# Mutating a minibinder against the UPF0235 protein EYO17_02555

The binder covers a surface of the bacterial UPF0235 protein EYO17_02555 made of β-strands, their neighbouring loops and part of a helix. Proline, valine and leucine side chains lie there among charged and polar ones. The 67-residue minibinder meets this surface with two helices.

Target sequence: MDKEPGPRANFPIRVQPKSSRDQVVGYRDGVLQLRVTAPPDKGRANASVVSMLAQALGVAKSRVRIVRGQTSRDKLVTVESLSPEEVRGILEAGGG

Starting binder: SETESLIPMYKEYIEYWEELIAENEAIEASGKASEAEKKRAESLRKDSKEFAELFKFFLRKLKKRLQ

The two are predicted to dock like this:
Amino acid sequence: MDKEPGPRANFPIRVQPKSSRDQVVGYRDGVLQLRVTAPPDKGRANASVVSMLAQALGVAKSRVRIVRGQTSRDKLVTVESLSPEEVRGILEAGGG
Amino acid sequence: SETESLIPMYKEYIEYWEELIAENEAIEASGKASEAEKKRAESLRKDSKEFAELFKFFLRKLKKRLQ
């Protein structure tokens, strides 16, 4: 099986459900803050998180995974095809 | 309480970051890894170390609140 040799980023996020709009808010205390309109049910907030991050980062949804905290507002995310610096740079610039 | 439920979760996250640190240290020390692979591993290790320390700090603050 061929390996996909590329950069990867692993980072924490904090999610506010039931917000007025979906929004990548920015970083607070080193943790990326997201707002989602979806309620905090099992899968809808998580699907919104994956979709929002994929769109914001310009990668396919399949490259974004929640690896820990599926039932928590505090989640750990893995993104393939982007380095940690690229993720941070894209998301900080998007706040501008 | 919400604060109490975060403690075991943050411990799990710290363990996750520490596993990534160890994994990438092994890649950096490997005789088989390319220079590009070692550079990616270095970046991931440093980032994971910062997050592990950040969550250790959060954990200390949560425990202090419960006293």
């Amino acid at each position: 099986m061929d390996k996909e040799p590329g950069p990867r980023a692993n980072f924490p996020i904090r999610v506010q459900p039931k917000s007025s709009r979906d929004q990548v808010v920015g970083y607070r205390d080193g943790v990326l803050q997201l707002r989602v309109t979806a309620p905090p049910d099992k899968g809808r907030a998580n699907a919104s998180v994956v979709s929002m991050l994929a769109q914001a980062l310009g990668v396919a949804k399949s490259r974004v995974r929640i690896v820990r905290g599926q039932t928590s507002r505090d989640k750990l995310v893995t993104v393939e095809s982007l380095s940690p610096e690229e993720v941070r740079g894209i998301l900080e610039a998007g706040g501008g | 309480s919400e604060t109490e439920s975060l403690i075991p979760m943050y411990k799990e996250y710290i363990e996750y970051w520490e596993e990534l640190i160890a994994e990438n240290e092994a890649i950096e020390a490997s005789g088989k890894a390319s220079e590009a692979e070692k550079k990616r591993a270095e970046s991931l290790r440093k980032d994971s170390k910062e997050f592990a320390e950040l969550f250790k700090f959060f954990l200390r603050k949560l425990k202090k609140r419960l006293q």

Every structure here, and every gain, loss or tie in binding, is computed rather than measured. Each design is compared with the baseline, the best binder so far. Target residues are labelled as such, and all others belong to the binder.

## Design 1: Y13F+W17V

After Y13F+W17V, predicted binding is about the same. On helix 1, F13 lacks the hydroxyl that bonds to the backbone of target D74, but still lies against target R68, D74 and L76. V17 gives up tryptophan's contacts with target N10, F11 and P12, and only grazes target L76. New contacts, including F55 with target L76, may compensate. The starting binder remains the baseline.

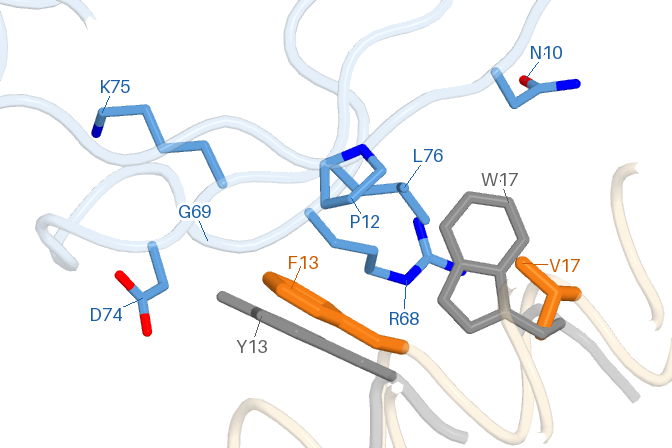
Y13F+W17V with target N10, P12, R68, G69, D74, K75 and L76, showing old side chains in gray, new ones in orange and target residues in blue. The close-ups each come from a single predicted structure, whose polar contacts are dashed; only those that persist from model to model count as bonds in the text.

## Design 2: Y10K+W17M

Following Y10K+W17M, the complex is predicted to be far less stable, and the binder cannot be placed reliably. In the baseline, Y10 hydrogen-bonds to target D74, while W17 covers target N10, F11, P12 and L76. Design 1 tolerates losing the tryptophan, which casts suspicion on Y10K without isolating it. Neither mutation is kept.

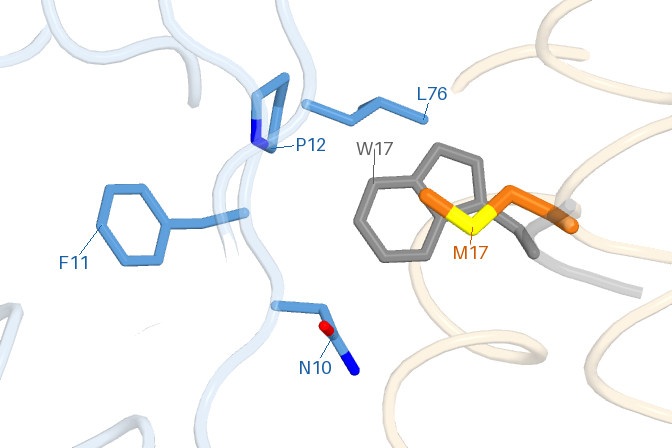
W17M with target N10, F11, P12 and L76.

## Design 3: L20E+F51T

If you make L20E+F51T, predicted binding goes up. On helix 1, E20 loses leucine's contact with target N10. On helix 2, T51 trades phenylalanine's packing against target F11 and P12 for a hydrogen bond to target N10, whose amide suits a small polar partner.

The binder also shifts: Y10 leaves target D74, and E2 and S5 reach target R14. The gain may come from this rearrangement, and neither mutation can be credited alone. Both enter the baseline.

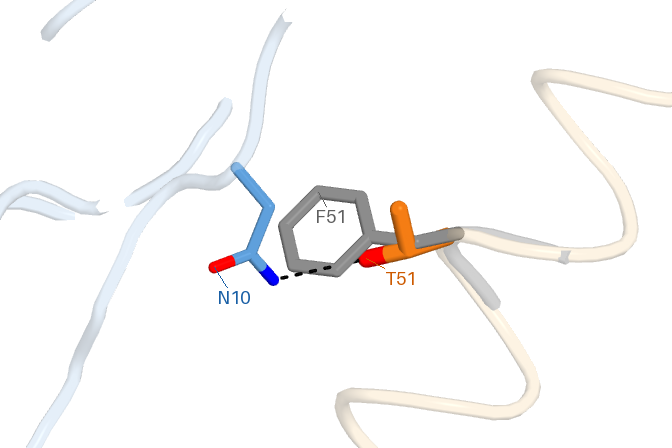
F51T with target N10, the old binder superimposed on the new pose.

## Design 4: F58V

Once F58V is in the sequence, expected affinity is much lower. F58, on helix 2, rests against the target loop at D29 and G30, and the variant has no dependable bound structure. Glycine leaves its backbone accessible to a flat ring, and valine is probably too short to reach it. F58 stays.

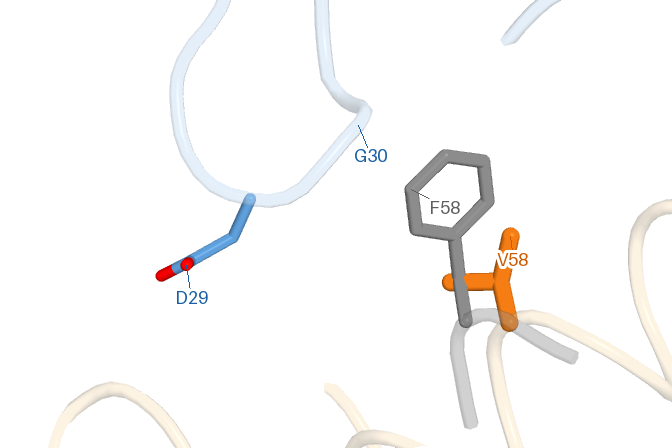
F58V with target D29 and G30.

## Design 5: E12Y+L44Y

When E12Y+L44Y is introduced into the baseline, modelled binding is greatly weakened. On helix 1, Y12 still hydrogen-bonds to target R68 but cannot form glutamate's salt bridge. On helix 2, Y44 lies against target R8, which leucine only brushes. Elsewhere, target R14 loses its backbone hydrogen bond with E2 and its contact with L6. These losses may outweigh the added packing, and the pair is dropped.

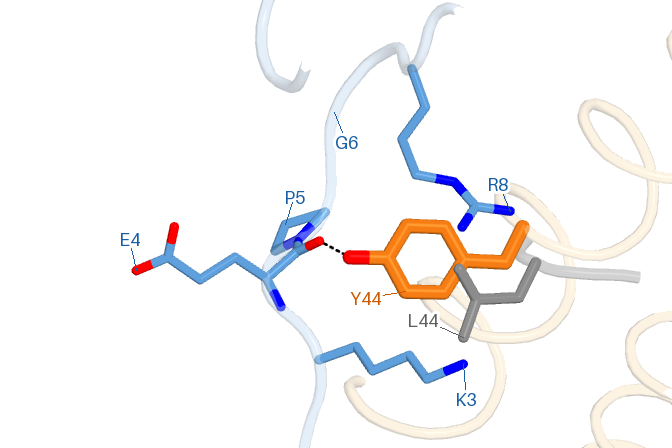
L44Y with target K3, E4, P5, G6 and R8.

## Design 6: L62N

For L62N, the prediction is that binding worsens sharply. L62, near the end of helix 2, touches target D29, and the variant's placement is uncertain. Asparagine is more polar and less favourable in a helix, but the leucine's modest contact does not by itself explain so large a drop. The baseline stands.

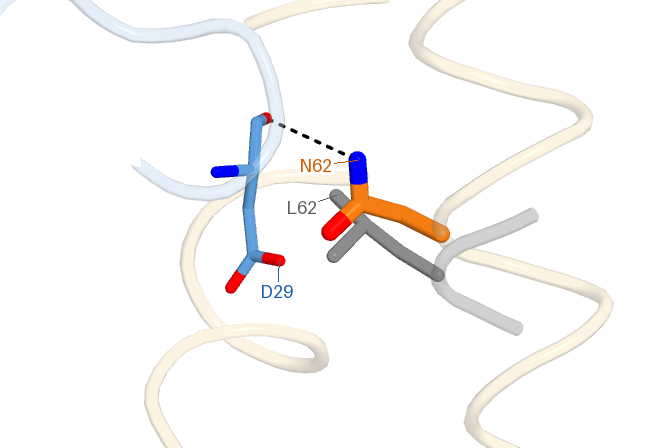
L62N with target D29.

## Design 7: E2Q+M9Y

Computed binding after E2Q+M9Y is greatly reduced, with no trustworthy pose. On helix 1, E2 forms salt bridges with target R14 and R73, which neutral glutamine cannot preserve. Flexible M9 fits against target P12 and D74, where a rigid ring may be awkward. Either mutation could be responsible, and neither is kept.

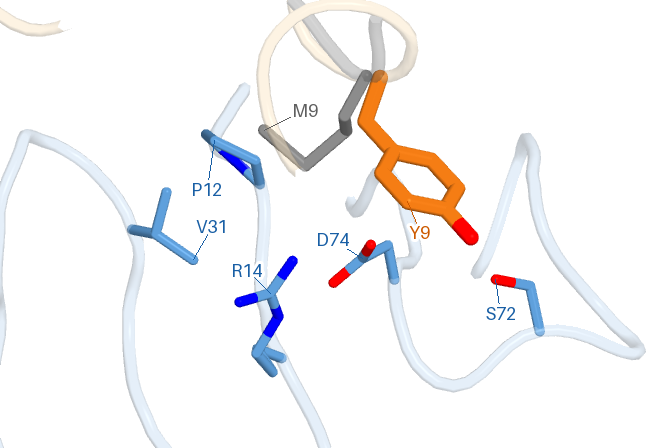
M9Y with target P12, R14, V31, S72 and D74, the variant overlaid on the earlier pose.

## Design 8: Y16D

Following Y16D, the modelled complex is much less stable and its geometry is unclear. The ring of Y16, on helix 1, covers target V67, R68 and L76. Aspartate might seem a match for the arginine, but it probably leaves the valine and leucine uncovered and puts a charge beside them. Y16 stays.

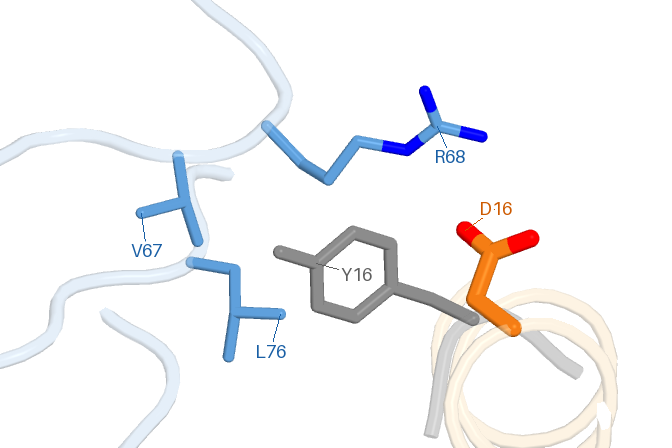
Y16D with target V67, R68 and L76, the variant overlaid on the earlier pose.

## Design 9: Y10N

If you make Y10N, predicted binding falls steeply and no reliable pose emerges. Since the shift in design 3, Y10 lies against target P12 and V31 and hydrogen-bonds to the backbone of target D29. Asparagine can also form hydrogen bonds, but probably lacks the reach and nonpolar surface to do both jobs. Y10 is retained.

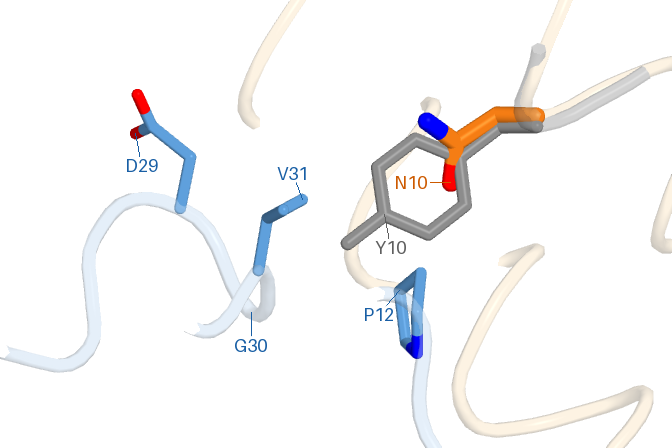
Y10N with target P12, D29, G30 and V31, the variant overlaid on the earlier pose.

## Design 10: S5H+L54K

Once S5H+L54K is in place, expected affinity is far lower, and the binder's position is unresolved. S5, on helix 1, hydrogen-bonds to target R14, an arrangement that bulkier histidine may upset. L54, on helix 2, has no consistent target partner, so any harm from lysine may be indirect. Both mutations are discarded.

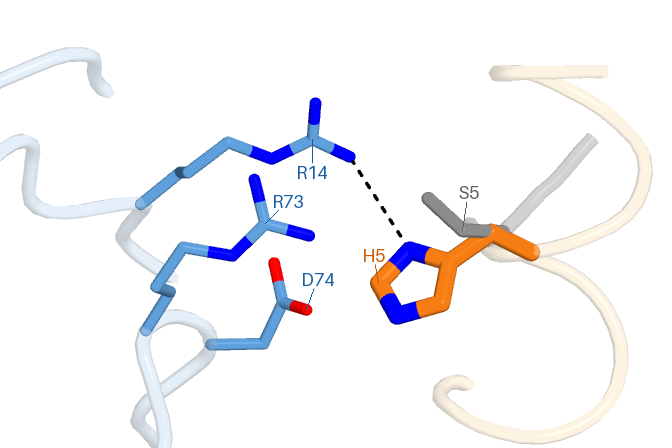
S5H with target R14, R73 and D74.

## Design 11: Y13E+R40K

When Y13E+R40K is introduced, computed binding is severely weakened, leaving no credible pose. Y13 nestles against target P12, K75 and L76 and hydrogen-bonds to the backbone of target D74 and K75. Glutamate removes the ring and brings a like charge near target D74. R40K, on helix 2, conserves charge at a position with no lasting target contact in this baseline, so Y13E is the likelier cause, though untested alone. Neither is kept.

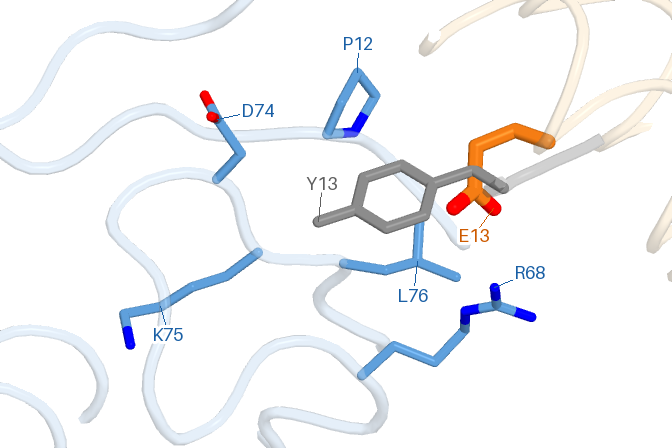
Y13E with target P12, R68, D74, K75 and L76.

## Design 12: W17V

For W17V alone, the prediction is that binding improves. Tryptophan contacts target N10 and L76, whereas valine only skims target N10. However, E20, a helical turn away, gains a salt bridge to target R8 and a hydrogen bond to target N10. E2 also exchanges its salt bridge with target R73 for one with target R28.

Removing the bulky ring plausibly lets E20 approach the strand. Design 1, where no gain appears, lacks this glutamate and also carries Y13F. W17V joins the baseline.

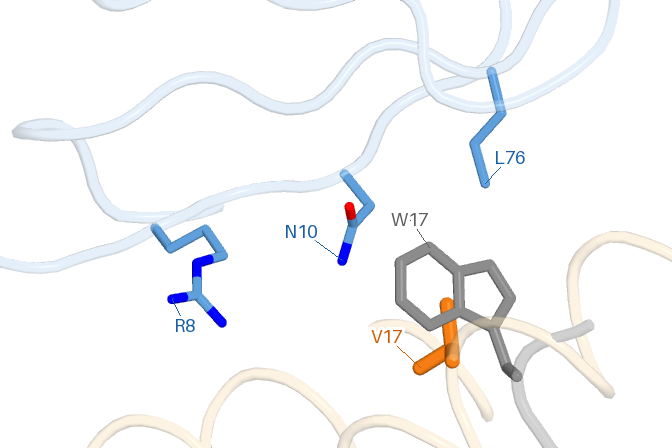
W17V with target R8, N10 and L76.

## Design 13: L62N

Predicted binding after L62N in this new baseline is essentially unchanged. N62 scarcely reaches target D29, but K61 gains a salt bridge to that aspartate, which may offset the lost leucine contact. The contrast with design 6 shows how much a mutation's effect can depend on the surrounding sequence. L62 stays.

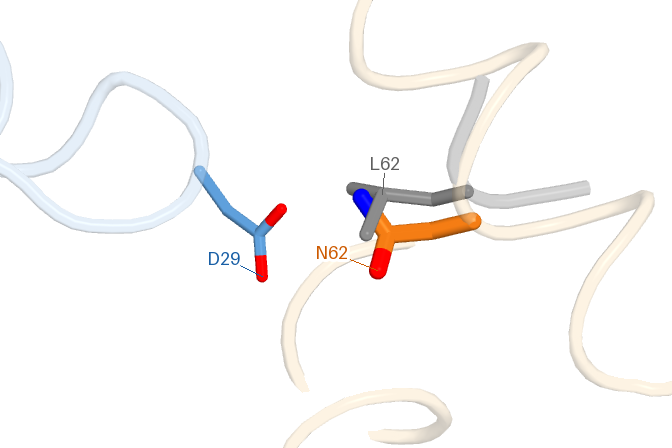
L62N with target D29.

## Design 14: Y10K+E12R

Following Y10K+E12R, the predicted complex is far less stable and has no well-defined arrangement. Lysine removes the ring that meets target P12 and V31, along with the hydroxyl available to the backbone of target D29. E12R puts a positive charge where glutamate pairs with target R68. Both plausibly hurt, and neither is carried forward.

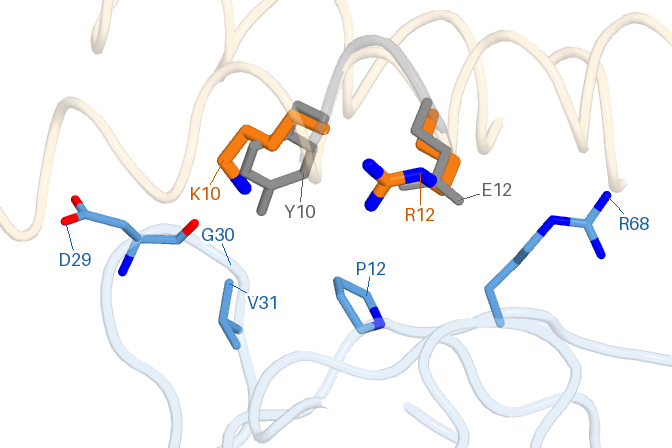
Y10K+E12R with target P12, D29, G30, V31 and R68, the variant overlaid on the earlier pose.

## Design 15: E19K+F55W

If you make E19K+F55W, modelled binding drops sharply. Position 19, on helix 1, does not consistently touch the target in either form. On helix 2, W55 keeps phenylalanine's contacts with target P12 and L76 and adds target N10 and F11. The contacts do not explain the loss, a reminder that touching more surface need not help. The baseline is unchanged.

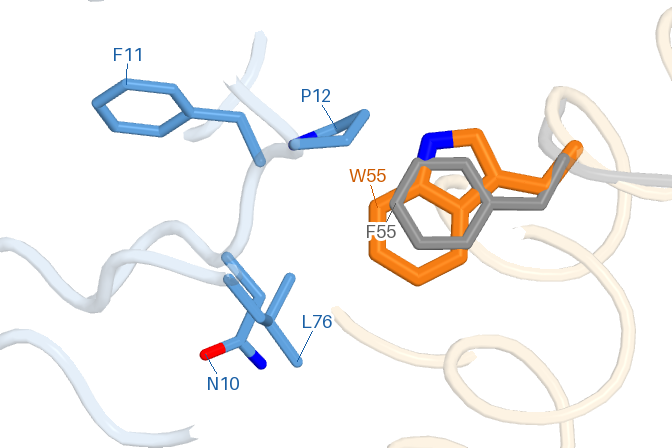
F55W with target N10, F11, P12 and L76.

## Design 16: R40Y

Once R40Y is in the sequence, expected affinity is about the same. R40 now touches target P5 and hydrogen-bonds to the backbone of target G6, and tyrosine does likewise. The mutation removes a salt bridge with target E80 but also a like charge near target R8, effects that may cancel. R40 stays.

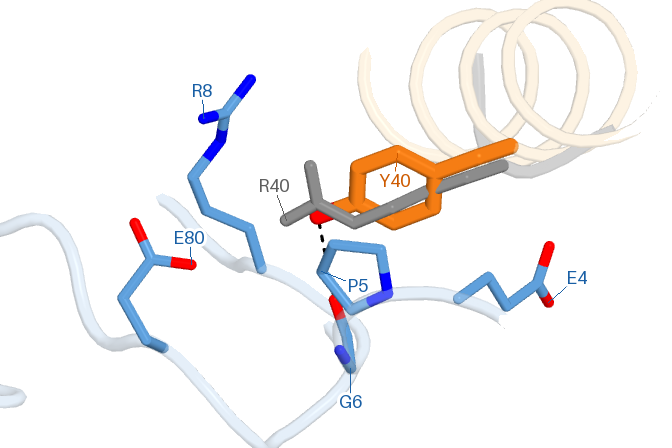
R40Y with target E4, P5, G6, R8 and E80.

## Design 17: D47L

For D47L, the prediction is that binding holds. On helix 2, leucine keeps aspartate's contact with target P84 and adds target P7. A nonpolar side chain suits these proline rings, yet the added contact brings no clear benefit. D47 is retained.

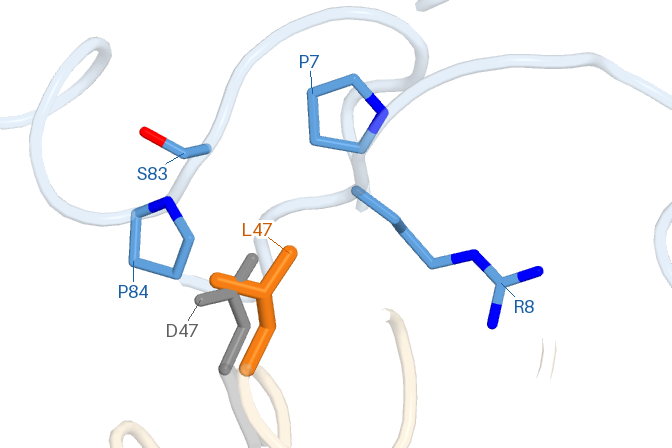
D47L with target P7, R8, S83 and P84.

## What this target wants from a binder

The best design carries W17V+L20E+F51T and is predicted to bind far better than the start, with a confidently modelled interface.

Final binder: SETESLIPMYKEYIEYVEEEIAENEAIEASGKASEAEKKRAESLRKDSKETAELFKFFLRKLKKRLQ

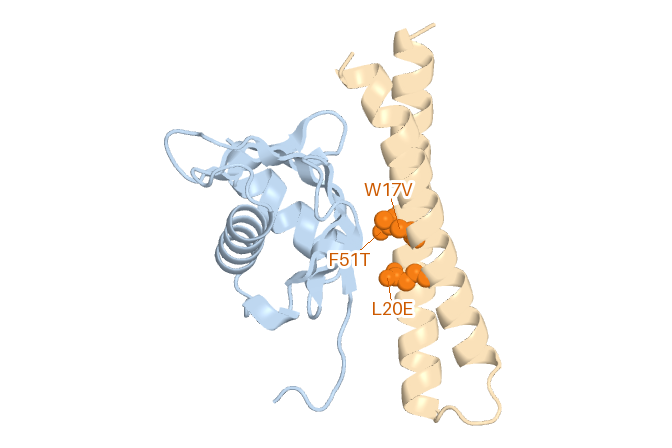
The final complex, with the target in pale blue, the binder in pale orange and side chains that differ from the start as orange spheres.

The predictions favour an aromatic core. On helix 1, Y10 covers target P12 and V31, Y13 covers target P12, K75 and L76, and Y16 covers target V67, R68 and L76. Y10 and Y13 also hydrogen-bond to the target backbone. On helix 2, F55 meets target P12 and L76, while F58 rests on target D29 and G30.

Around that core, the favoured design matches charges: E2, E12 and E20 pair with target R28, R68 and R8 respectively, and R65 pairs with target D29. Valine is preferred to tryptophan at position 17 once E20 and T51 are present. Position 40 accepts tyrosine and position 47 leucine, while tolerance for asparagine at 62 depends on context.

The predictions argue most directly against short replacements for the rings at positions 10, 16 and 58. Paired mutations also suggest, less certainly, avoiding a charge at 13, extra bulk at 55, and loss of the acids at 2 and 12.